The site on this DUF1543 domain-containing protein from Pseudomonadota posed a mixed chemical problem. A strand and its adjoining loops presented aromatic rings, glycines and exposed backbone, with charged side chains nearby. A binder had to cover the nonpolar surface without stranding polar groups away from water.

Target sequence: MPKLHMFYLGGNAGRSNIEVHDIQFAVCDNYREAVPALKAAWFGDADKIHIDGWQIVEWADGYDIAVSETPKTKMPSEHAPRLYFANVGGYRAGQLAEAHAFGLFAAATPAEAKQKALQTLLTDSYVQQHKDNLKDVDNLLALDRIGNFHIRLTPNPHGKPAEIGFQGYLPI

Starting design, a helical minibinder of 64 residues: GDLTVDEVKGLYEAALREHPGERELQRHLRRNIAFLERIPRTLENGRMQREIFEAIMADFRRRQ

Predicted structure:
């Protein structure tokens, strides 16, 4: 059965001095099925892309997550939760590079998702000690559909994220 | 046939010994070994991890 995957990609772009990374989503049974889509979405050098890891997304933020090719037959409630990916950036005192973290959140609105992300990510004291507005959401993405698959959320307050499916270096 | 996760780890270790001067390959192989040490020793994991090892080595050889 195919499942939602969150892929962590790496590589180089042009004359960059720092490796570049991205998060991309696909529905697949095996990572190979996702490779064409990951390459199409990759913004860096085509011959330098690698998968650094993936996590199968079966639970996030109090909800079980499933995929279905069957379209919804009616509009969801405006209060129904949606799955969001959020990337948060912030600064630690005395450090040049902005710290980044990302996560998955279930929320009814983008504002709720942003609030959850800010409350949950980059919560170490050095990021938050010294100034208001040193931490903000850099990107917020609603994950309602990936290709022909619809993302469905079912309440499960006692679940936990799946184990990481791969972490390392996998050139593609 | 099929290799266990620990046998696949052996393939990584052999590659490390065969390519001692290849800094980038060494780093990538060691990173993957660290993951192999943490995963369940199922048949499915052995198959997937062997495929990943073969992809790394094929990419390395193409770049020679």
């Amino acid at each position: 059965m195919p499942k939602l995957h969150m892929f962590y990609l790496g590589g180089n772009a042009g004359r960059s001095n720092i490796e570049v990374h991205d998060i991309q989503f696909a529905v697949c049974d095996n990572y190979r099925e996702a490779v064409p889509a990951l390459k199409a979405a990759w913004f860096g050098d085509a011959d330098k892309i690698h998968i650094d890891g993936w996590q199968i997304v079966e639970w996030a933020d109090g909800y079980d997550i499933a995929v279905s090719e069957t379209p919804k037959t009616k509009m969801p409630s405006e209060h129904a939760p949606r799955l969001y990916f959020a990337n948060v950036g912030g600064y630690r005192a005395g450090q040049l590079a902005e710290a980044h973290a990302f996560g998955l959140f279930a929320a009814a609105t983008p504002a709720e998702a942003k609030q959850k992300a800010l409350q949950t990510l980059l919560t170490d004291s050095y990021v938050q000690q010294h100034k208001d507005n040193l931490k903000d959401v850099d990107n917020l993405l609603a994950l309602d559909r990936i290709g022909n698959f619809h993302i469905r959320l079912t309440p499960n307050p006692h679940g936990k994220p799946a184990e990481i499916g791969f972490q390392g270096y996998l050139p593609i | 046939g099929d290799l266990t996760v620990d046998e696949v780890k052996g393939l990584y270790e052999a590659a490390l010994r065969e390519h001692p001067g290849e800094r980038e390959l060494q780093r990538h192989l060691r990173r993957n070994i660290a993951f192999l040490e943490r995963i369940p020793r199922t048949l499915e994991n052995g198959r997937m991890q062997r495929e990943i090892f073969e992809a790394i080595m094929a990419d390395f050889r193409r770049r020679q």

All structures and binding outcomes here were computed, and none was measured. Each variant was built on the working design, meaning the best one up to that point, and compared with it.

## Variant 1: I56V

I56V, in helix 3, likely made the binder tighter than the starting design. The isoleucine had rested against target P171, whereas the smaller valine only grazed P171 and Y169. Elsewhere, binder E51 gained a hydrogen bond to target Y31. Trimming one carbon may have let the helix settle more comfortably while keeping the position nonpolar. I56V was carried forward.

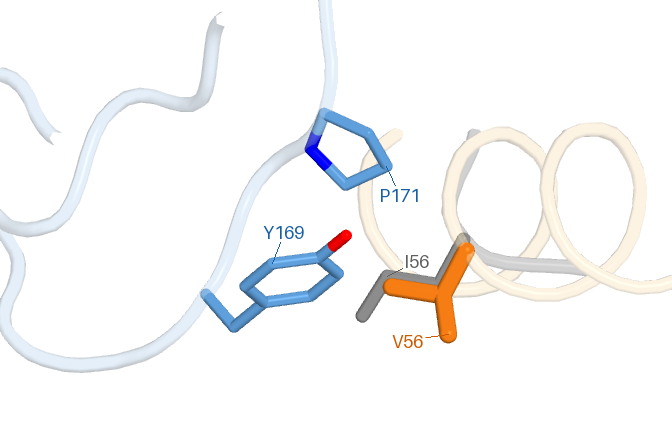
I56V beside target Y169 and P171, with the old side chain in gray, the new one in orange and target residues in blue. Here and below, any dashes link polar atoms that lie close in one sampled model; the text counts only contacts that most of the models share.

## Variant 2: N32Q

The N32Q variant's predicted affinity was far lower than that of the working design. In helix 2, N32 had formed a hydrogen bond to the backbone of target Y169. The variant could not be placed reliably, so its contacts were unknown. Glutamine carries the same amide one carbon farther out, which suggested that the bond depended on exact reach. N32 stayed.

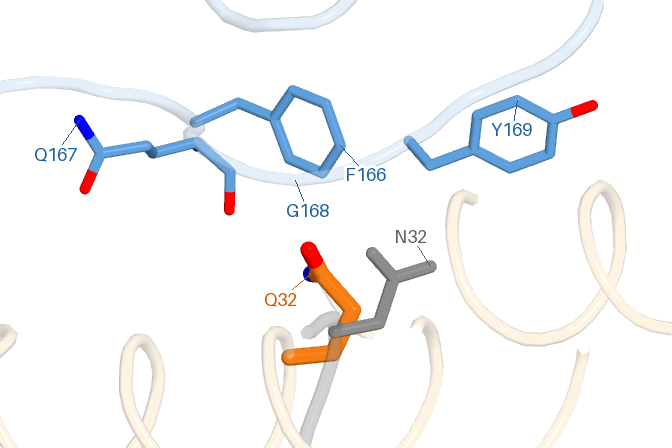
N32Q near target F166, Q167, G168 and Y169.

## Variant 3: D59E

With D59E, in helix 3, the binder was expected to bind less tightly. Both acids lay against target P171, but the hydrogen bond between binder E51 and target Y31 disappeared. Since the charge was unchanged, the extra length may have nudged the helix and disturbed a contact two turns away. The change was dropped.

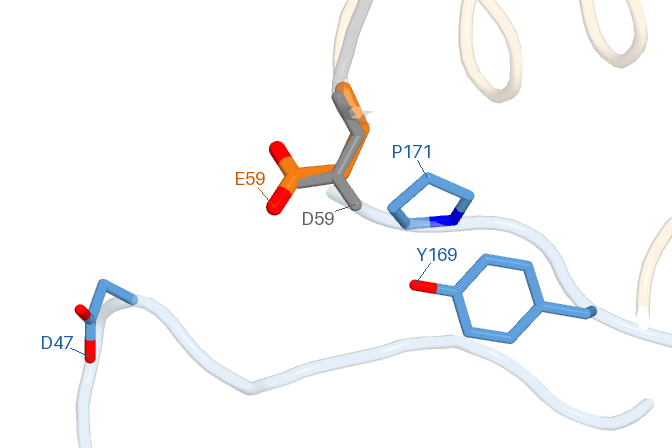
D59E with target D47, Y169 and P171.

## Variant 4: H28K/F35R

Once H28K/F35R was made in helix 2, recognition of the target was predicted to deteriorate sharply. K28 kept the histidine's contact with target Y169 and added a hydrogen bond to it. F35 had covered target G165, F166 and Q167, while R35 retained only Q167 and bonded to the backbone of I164. The new polar bonds apparently could not replace the lost ring contacts, although neither change was tested alone. Both were discarded.

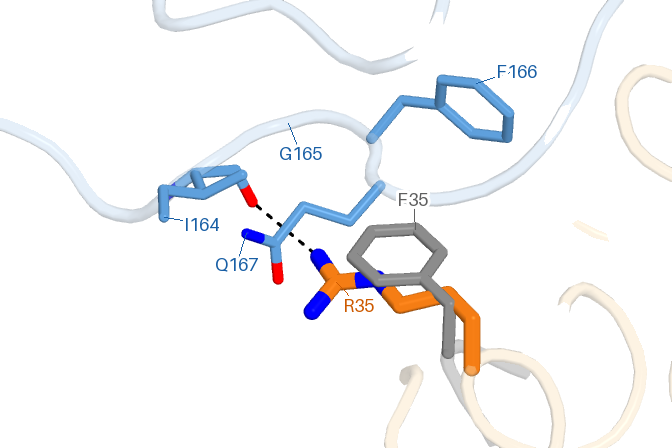
F35R, from H28K/F35R, beside target I164 through Q167.

## Variant 5: I52W

Of the working design and the I52W variant, the better predicted binder was the working design, by a wide margin. From helix 3, I52 had nestled against target F166 and L170. Tryptophan also reached Y31 and W54, but the binder shifted: its M48 left target W54, and its E51 lost both the hydrogen bond to Y31 and its packing against R32. The ring seemed too bulky to fit without displacing its neighbours. I52 was retained.

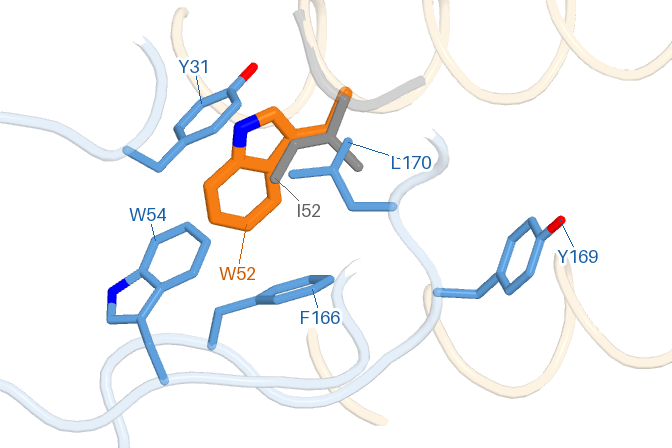
I52W among target Y31, W54, F166 and L170.

## Variant 6: F35L

Modelling suggested that F35L greatly hindered recognition of the target. Where phenylalanine had spanned target G165, F166 and Q167, leucine met only F166. Glycine leaves the backbone open to a flat ring, and a branched side chain probably could not cover that surface, despite being hydrophobic. The working design stood.

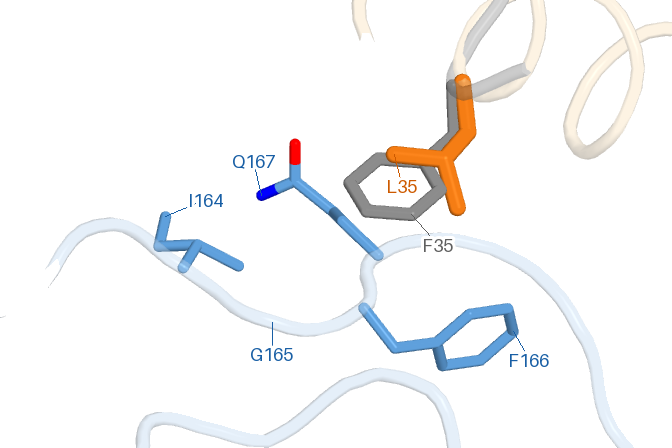
F35L alongside target G165, F166 and Q167.

## Variant 7: H19Y/F35W

H19Y/F35W likely made for a tighter binder than the working design. Binder position 19, in a loop, had no lasting contact with the target as either residue. W35 preserved the contacts with target G165, F166 and Q167 and extended them to I164. The broader ring was the more plausible source of the gain, but an indirect effect of Y19 could not be excluded. Both changes joined I56V in the working design.

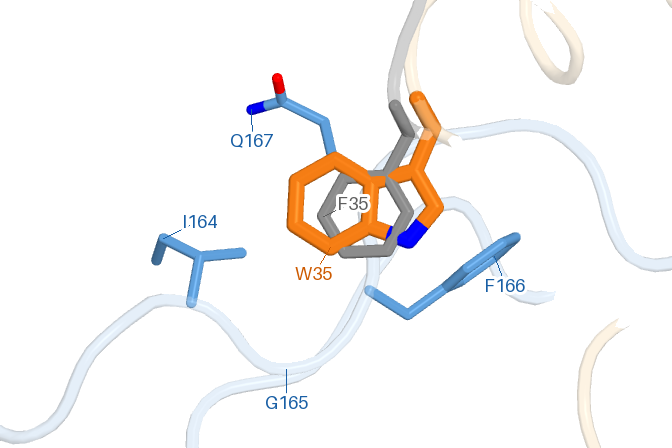
F35W, from H19Y/F35W, beside target I164 through Q167.

## Variant 8: R62K

The R62K variant's computed affinity was about the same as the working design's. Near the end of helix 3, R62 had only brushed target D47, and lysine found no consistent partner. Exchanging one positive residue for another at the rim apparently put little at stake. The working design kept R62.

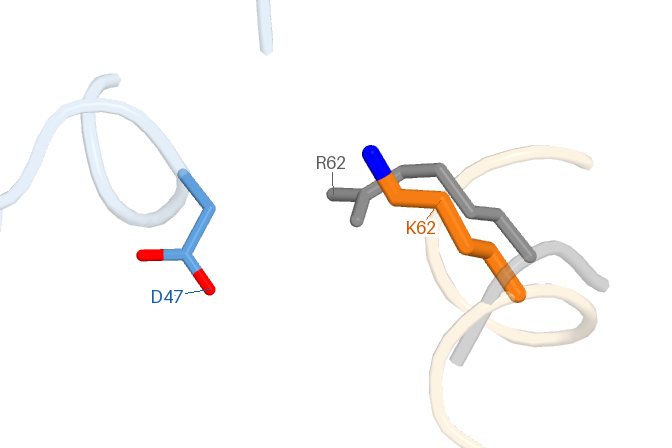
R62K near target D47.

## Variant 9: E51Q

With E51Q, the binder was expected to hold the target less tightly. In helix 3, E51 had leaned on target R32, formed a salt bridge with it and accepted a hydrogen bond from Y31. Glutamine managed only a hydrogen bond to R32. The two side chains are nearly the same size, so the missing negative charge was the probable cause. E51 stayed.

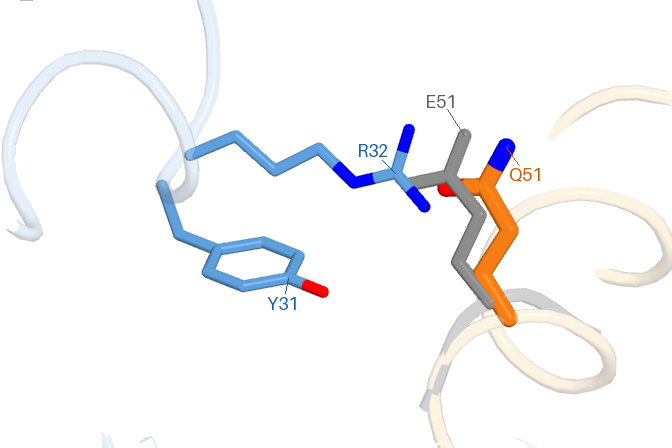
E51Q with target Y31 and R32.

## Variant 10: I52M/R62N

With I52M/R62N in place, predicted recognition deteriorated severely. M52 still met target F166 and L170 and also reached W54, while N62 gave up the arginine's faint contact with D47. These contacts did not explain so large a loss. Flexible methionine may have filled the space less snugly than isoleucine, or the lost charge may have mattered, but the effects could not be separated. Neither change was kept.

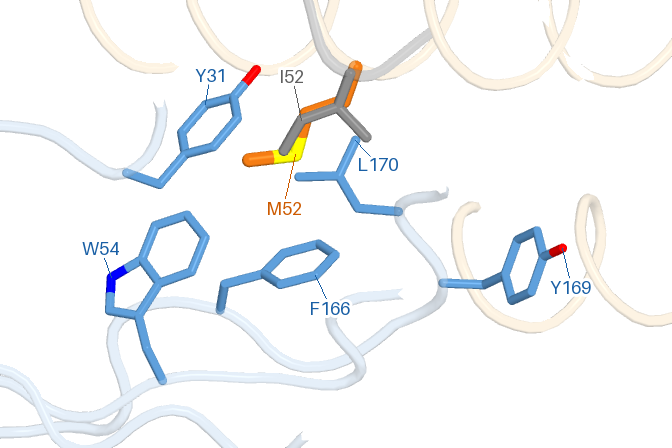
I52M, from I52M/R62N, among target W54, F166 and L170.

## Variant 11: W35T

Between the W35T variant and the working design, the latter was by far the better binder in the predictions. Threonine formed a hydrogen bond to the backbone of target Q167 but surrendered the tryptophan's coverage of I164 through Q167. As with arginine here, a backbone bond seemed a poor substitute for a broad aromatic face. W35 was retained.

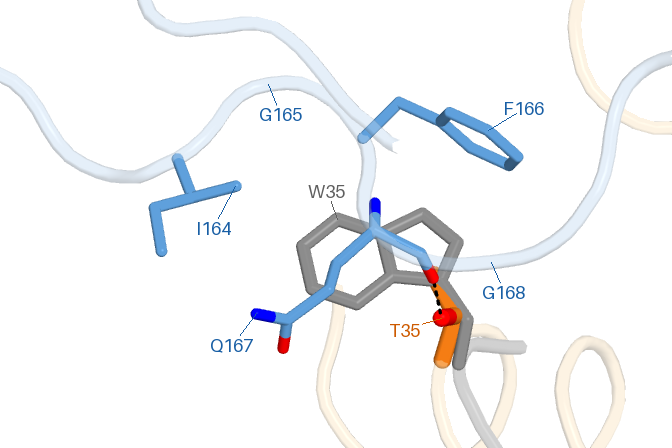
W35T alongside target I164 through G168.

## Variant 12: R38E/E51Q

The model suggested that R38E/E51Q hindered recognition. In helix 2, R38 had donated a hydrogen bond to target Q167, whereas E38 made no stable contact. Q51 still lay against target R32, but without the salt bridge or the bond to Y31. E51Q had already been unfavorable alone, so any separate cost of reversing the charge at position 38 remained unclear. The pair was set aside.

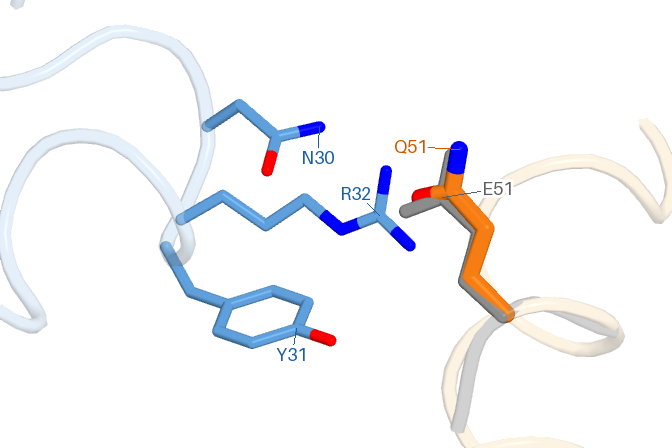
E51Q, from R38E/E51Q, near target N30, Y31 and R32.

## Variant 13: V56T

V56T likely made the binder much looser than the working design. Valine had lightly touched target Y169 and P171, while threonine sat more firmly against Y169 alone. The two have similar shapes, but threonine replaces a methyl with a hydroxyl, which may have been shielded from water without gaining a partner. V56 stayed.

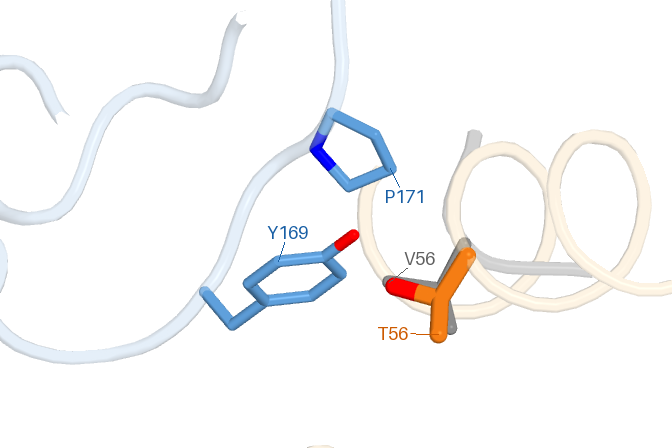
V56T beside target Y169 and P171.

## Variant 14: D59L

The modelled affinity of the D59L variant fell far below that of the working design. Leucine met target P171 just as aspartate had, and binder V56 came into closer contact with target Y169, so the contacts offered no clear explanation. Together with D59E, the result hinted that both short length and negative charge mattered here. The change was rejected.

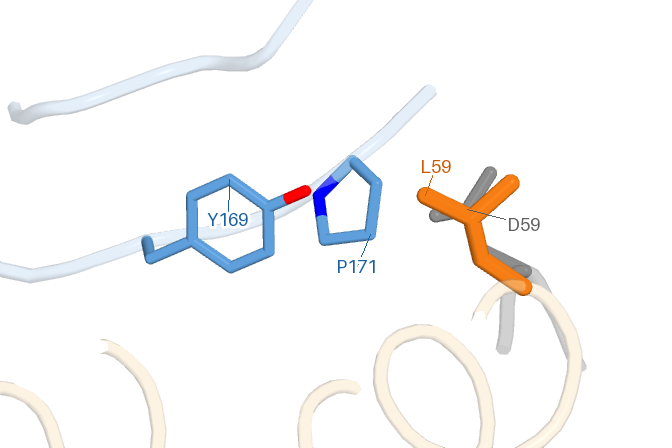
D59L with target Y169 and P171.

## Variant 15: V56W

With V56W, the binder was expected to bind far less tightly. No trustworthy bound arrangement emerged to compare with valine's glancing contacts at target Y169 and P171. Since even isoleucine had fared worse than valine, crowding by the much larger ring was a reasonable inference. The working design was unchanged.

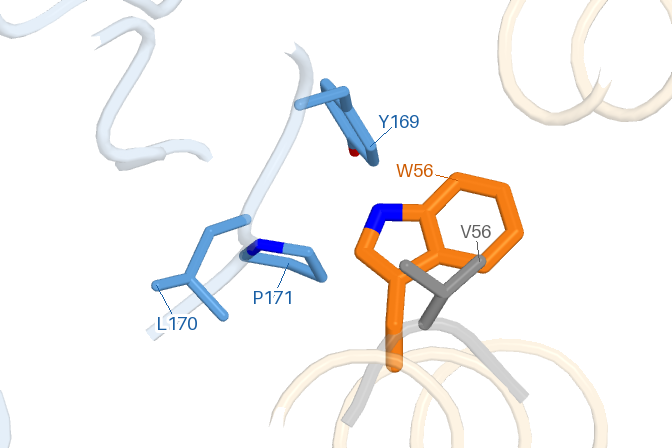
V56W laid onto the working design's pose, near target Y169, L170 and P171.

## Variant 16: Q49M

When Q49M was made in helix 3, recognition of the target was predicted to improve. Glutamine had only skimmed target F166, whereas methionine settled against it. Binder R31 also gained contact with target Y169. Replacing a polar amide with a pliable, nonpolar side chain probably gave the aromatic ring a more suitable neighbour. Q49M entered the working design.

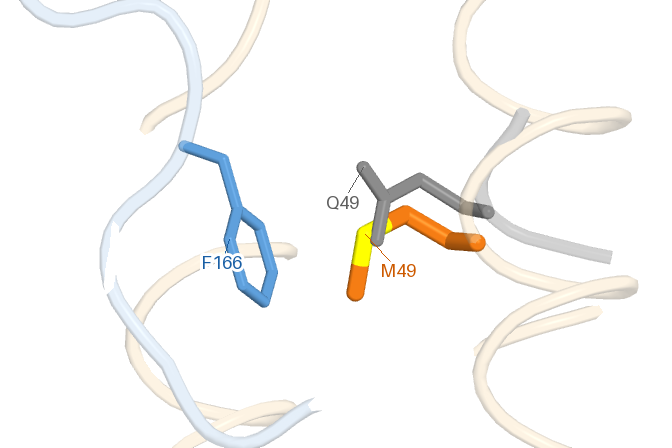
Q49M next to target F166.

## Variant 17: I52Q

Of the working design and the I52Q variant, the working design was computed to be much the better binder. Glutamine touched the same target residues as isoleucine, F166 and L170, so the difference presumably lay in chemistry. An amide pressed against those nonpolar side chains would lose its water with little in return. I52 was kept.

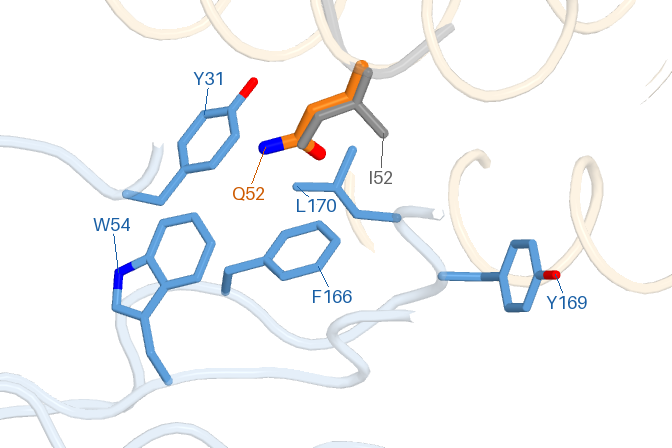
I52Q among target Y31, W54, F166 and L170.

## The final design

The best design overall carried H19Y/F35W/Q49M/I56V. It was predicted to bind far better than the start, and its interface was modelled with confidence.

Final sequence: GDLTVDEVKGLYEAALREYPGERELQRHLRRNIAWLERIPRTLENGRMMREIFEAVMADFRRRQ

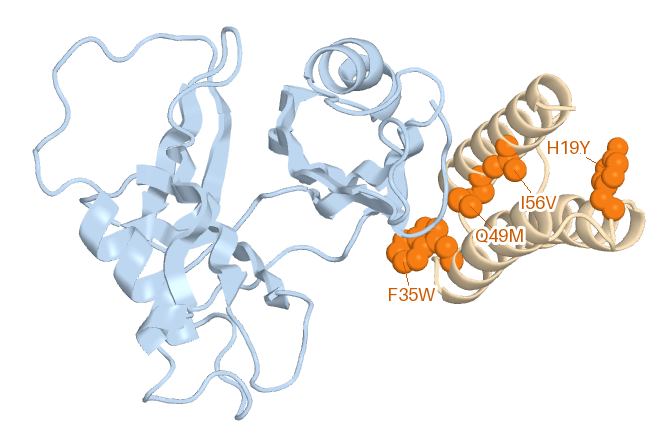
The whole final complex, with the target in pale blue, the binder in pale orange and side chains that differ from the start as orange spheres.

## What the target favored

The predictions favored a closely fitted nonpolar core around target F166. Binder position 35 did best with a flat aromatic ring, and tryptophan reached from target I164 to Q167. Methionine suited position 49, while isoleucine at 52 outperformed every variant with a bulkier, more flexible or polar replacement. Position 56, beside target P171, called for a small nonpolar side chain such as valine.

Around that core, the predictions favored polar groups of particular length and charge: asparagine at binder position 32 for the backbone of target Y169, glutamate at 51 for target Y31 and R32, and aspartate at 59 beside target P171. In the final model, binder H28 also met target Y169, M48 met W54, R31 formed a salt bridge with D52, and R38 and R63 hydrogen-bonded to Q167 and the D47 backbone, respectively. None of those binder residues was changed alone, so their individual worth remained uncertain. Position 62, at the rim, tolerated lysine.

The predictions argued against removing the ring at binder position 35, adding bulk or polarity at 52 or 56, lengthening 32 or 59, and removing the acid at 51 or 59. An added contact or hydrogen bond was not enough when it came at the expense of the existing fit.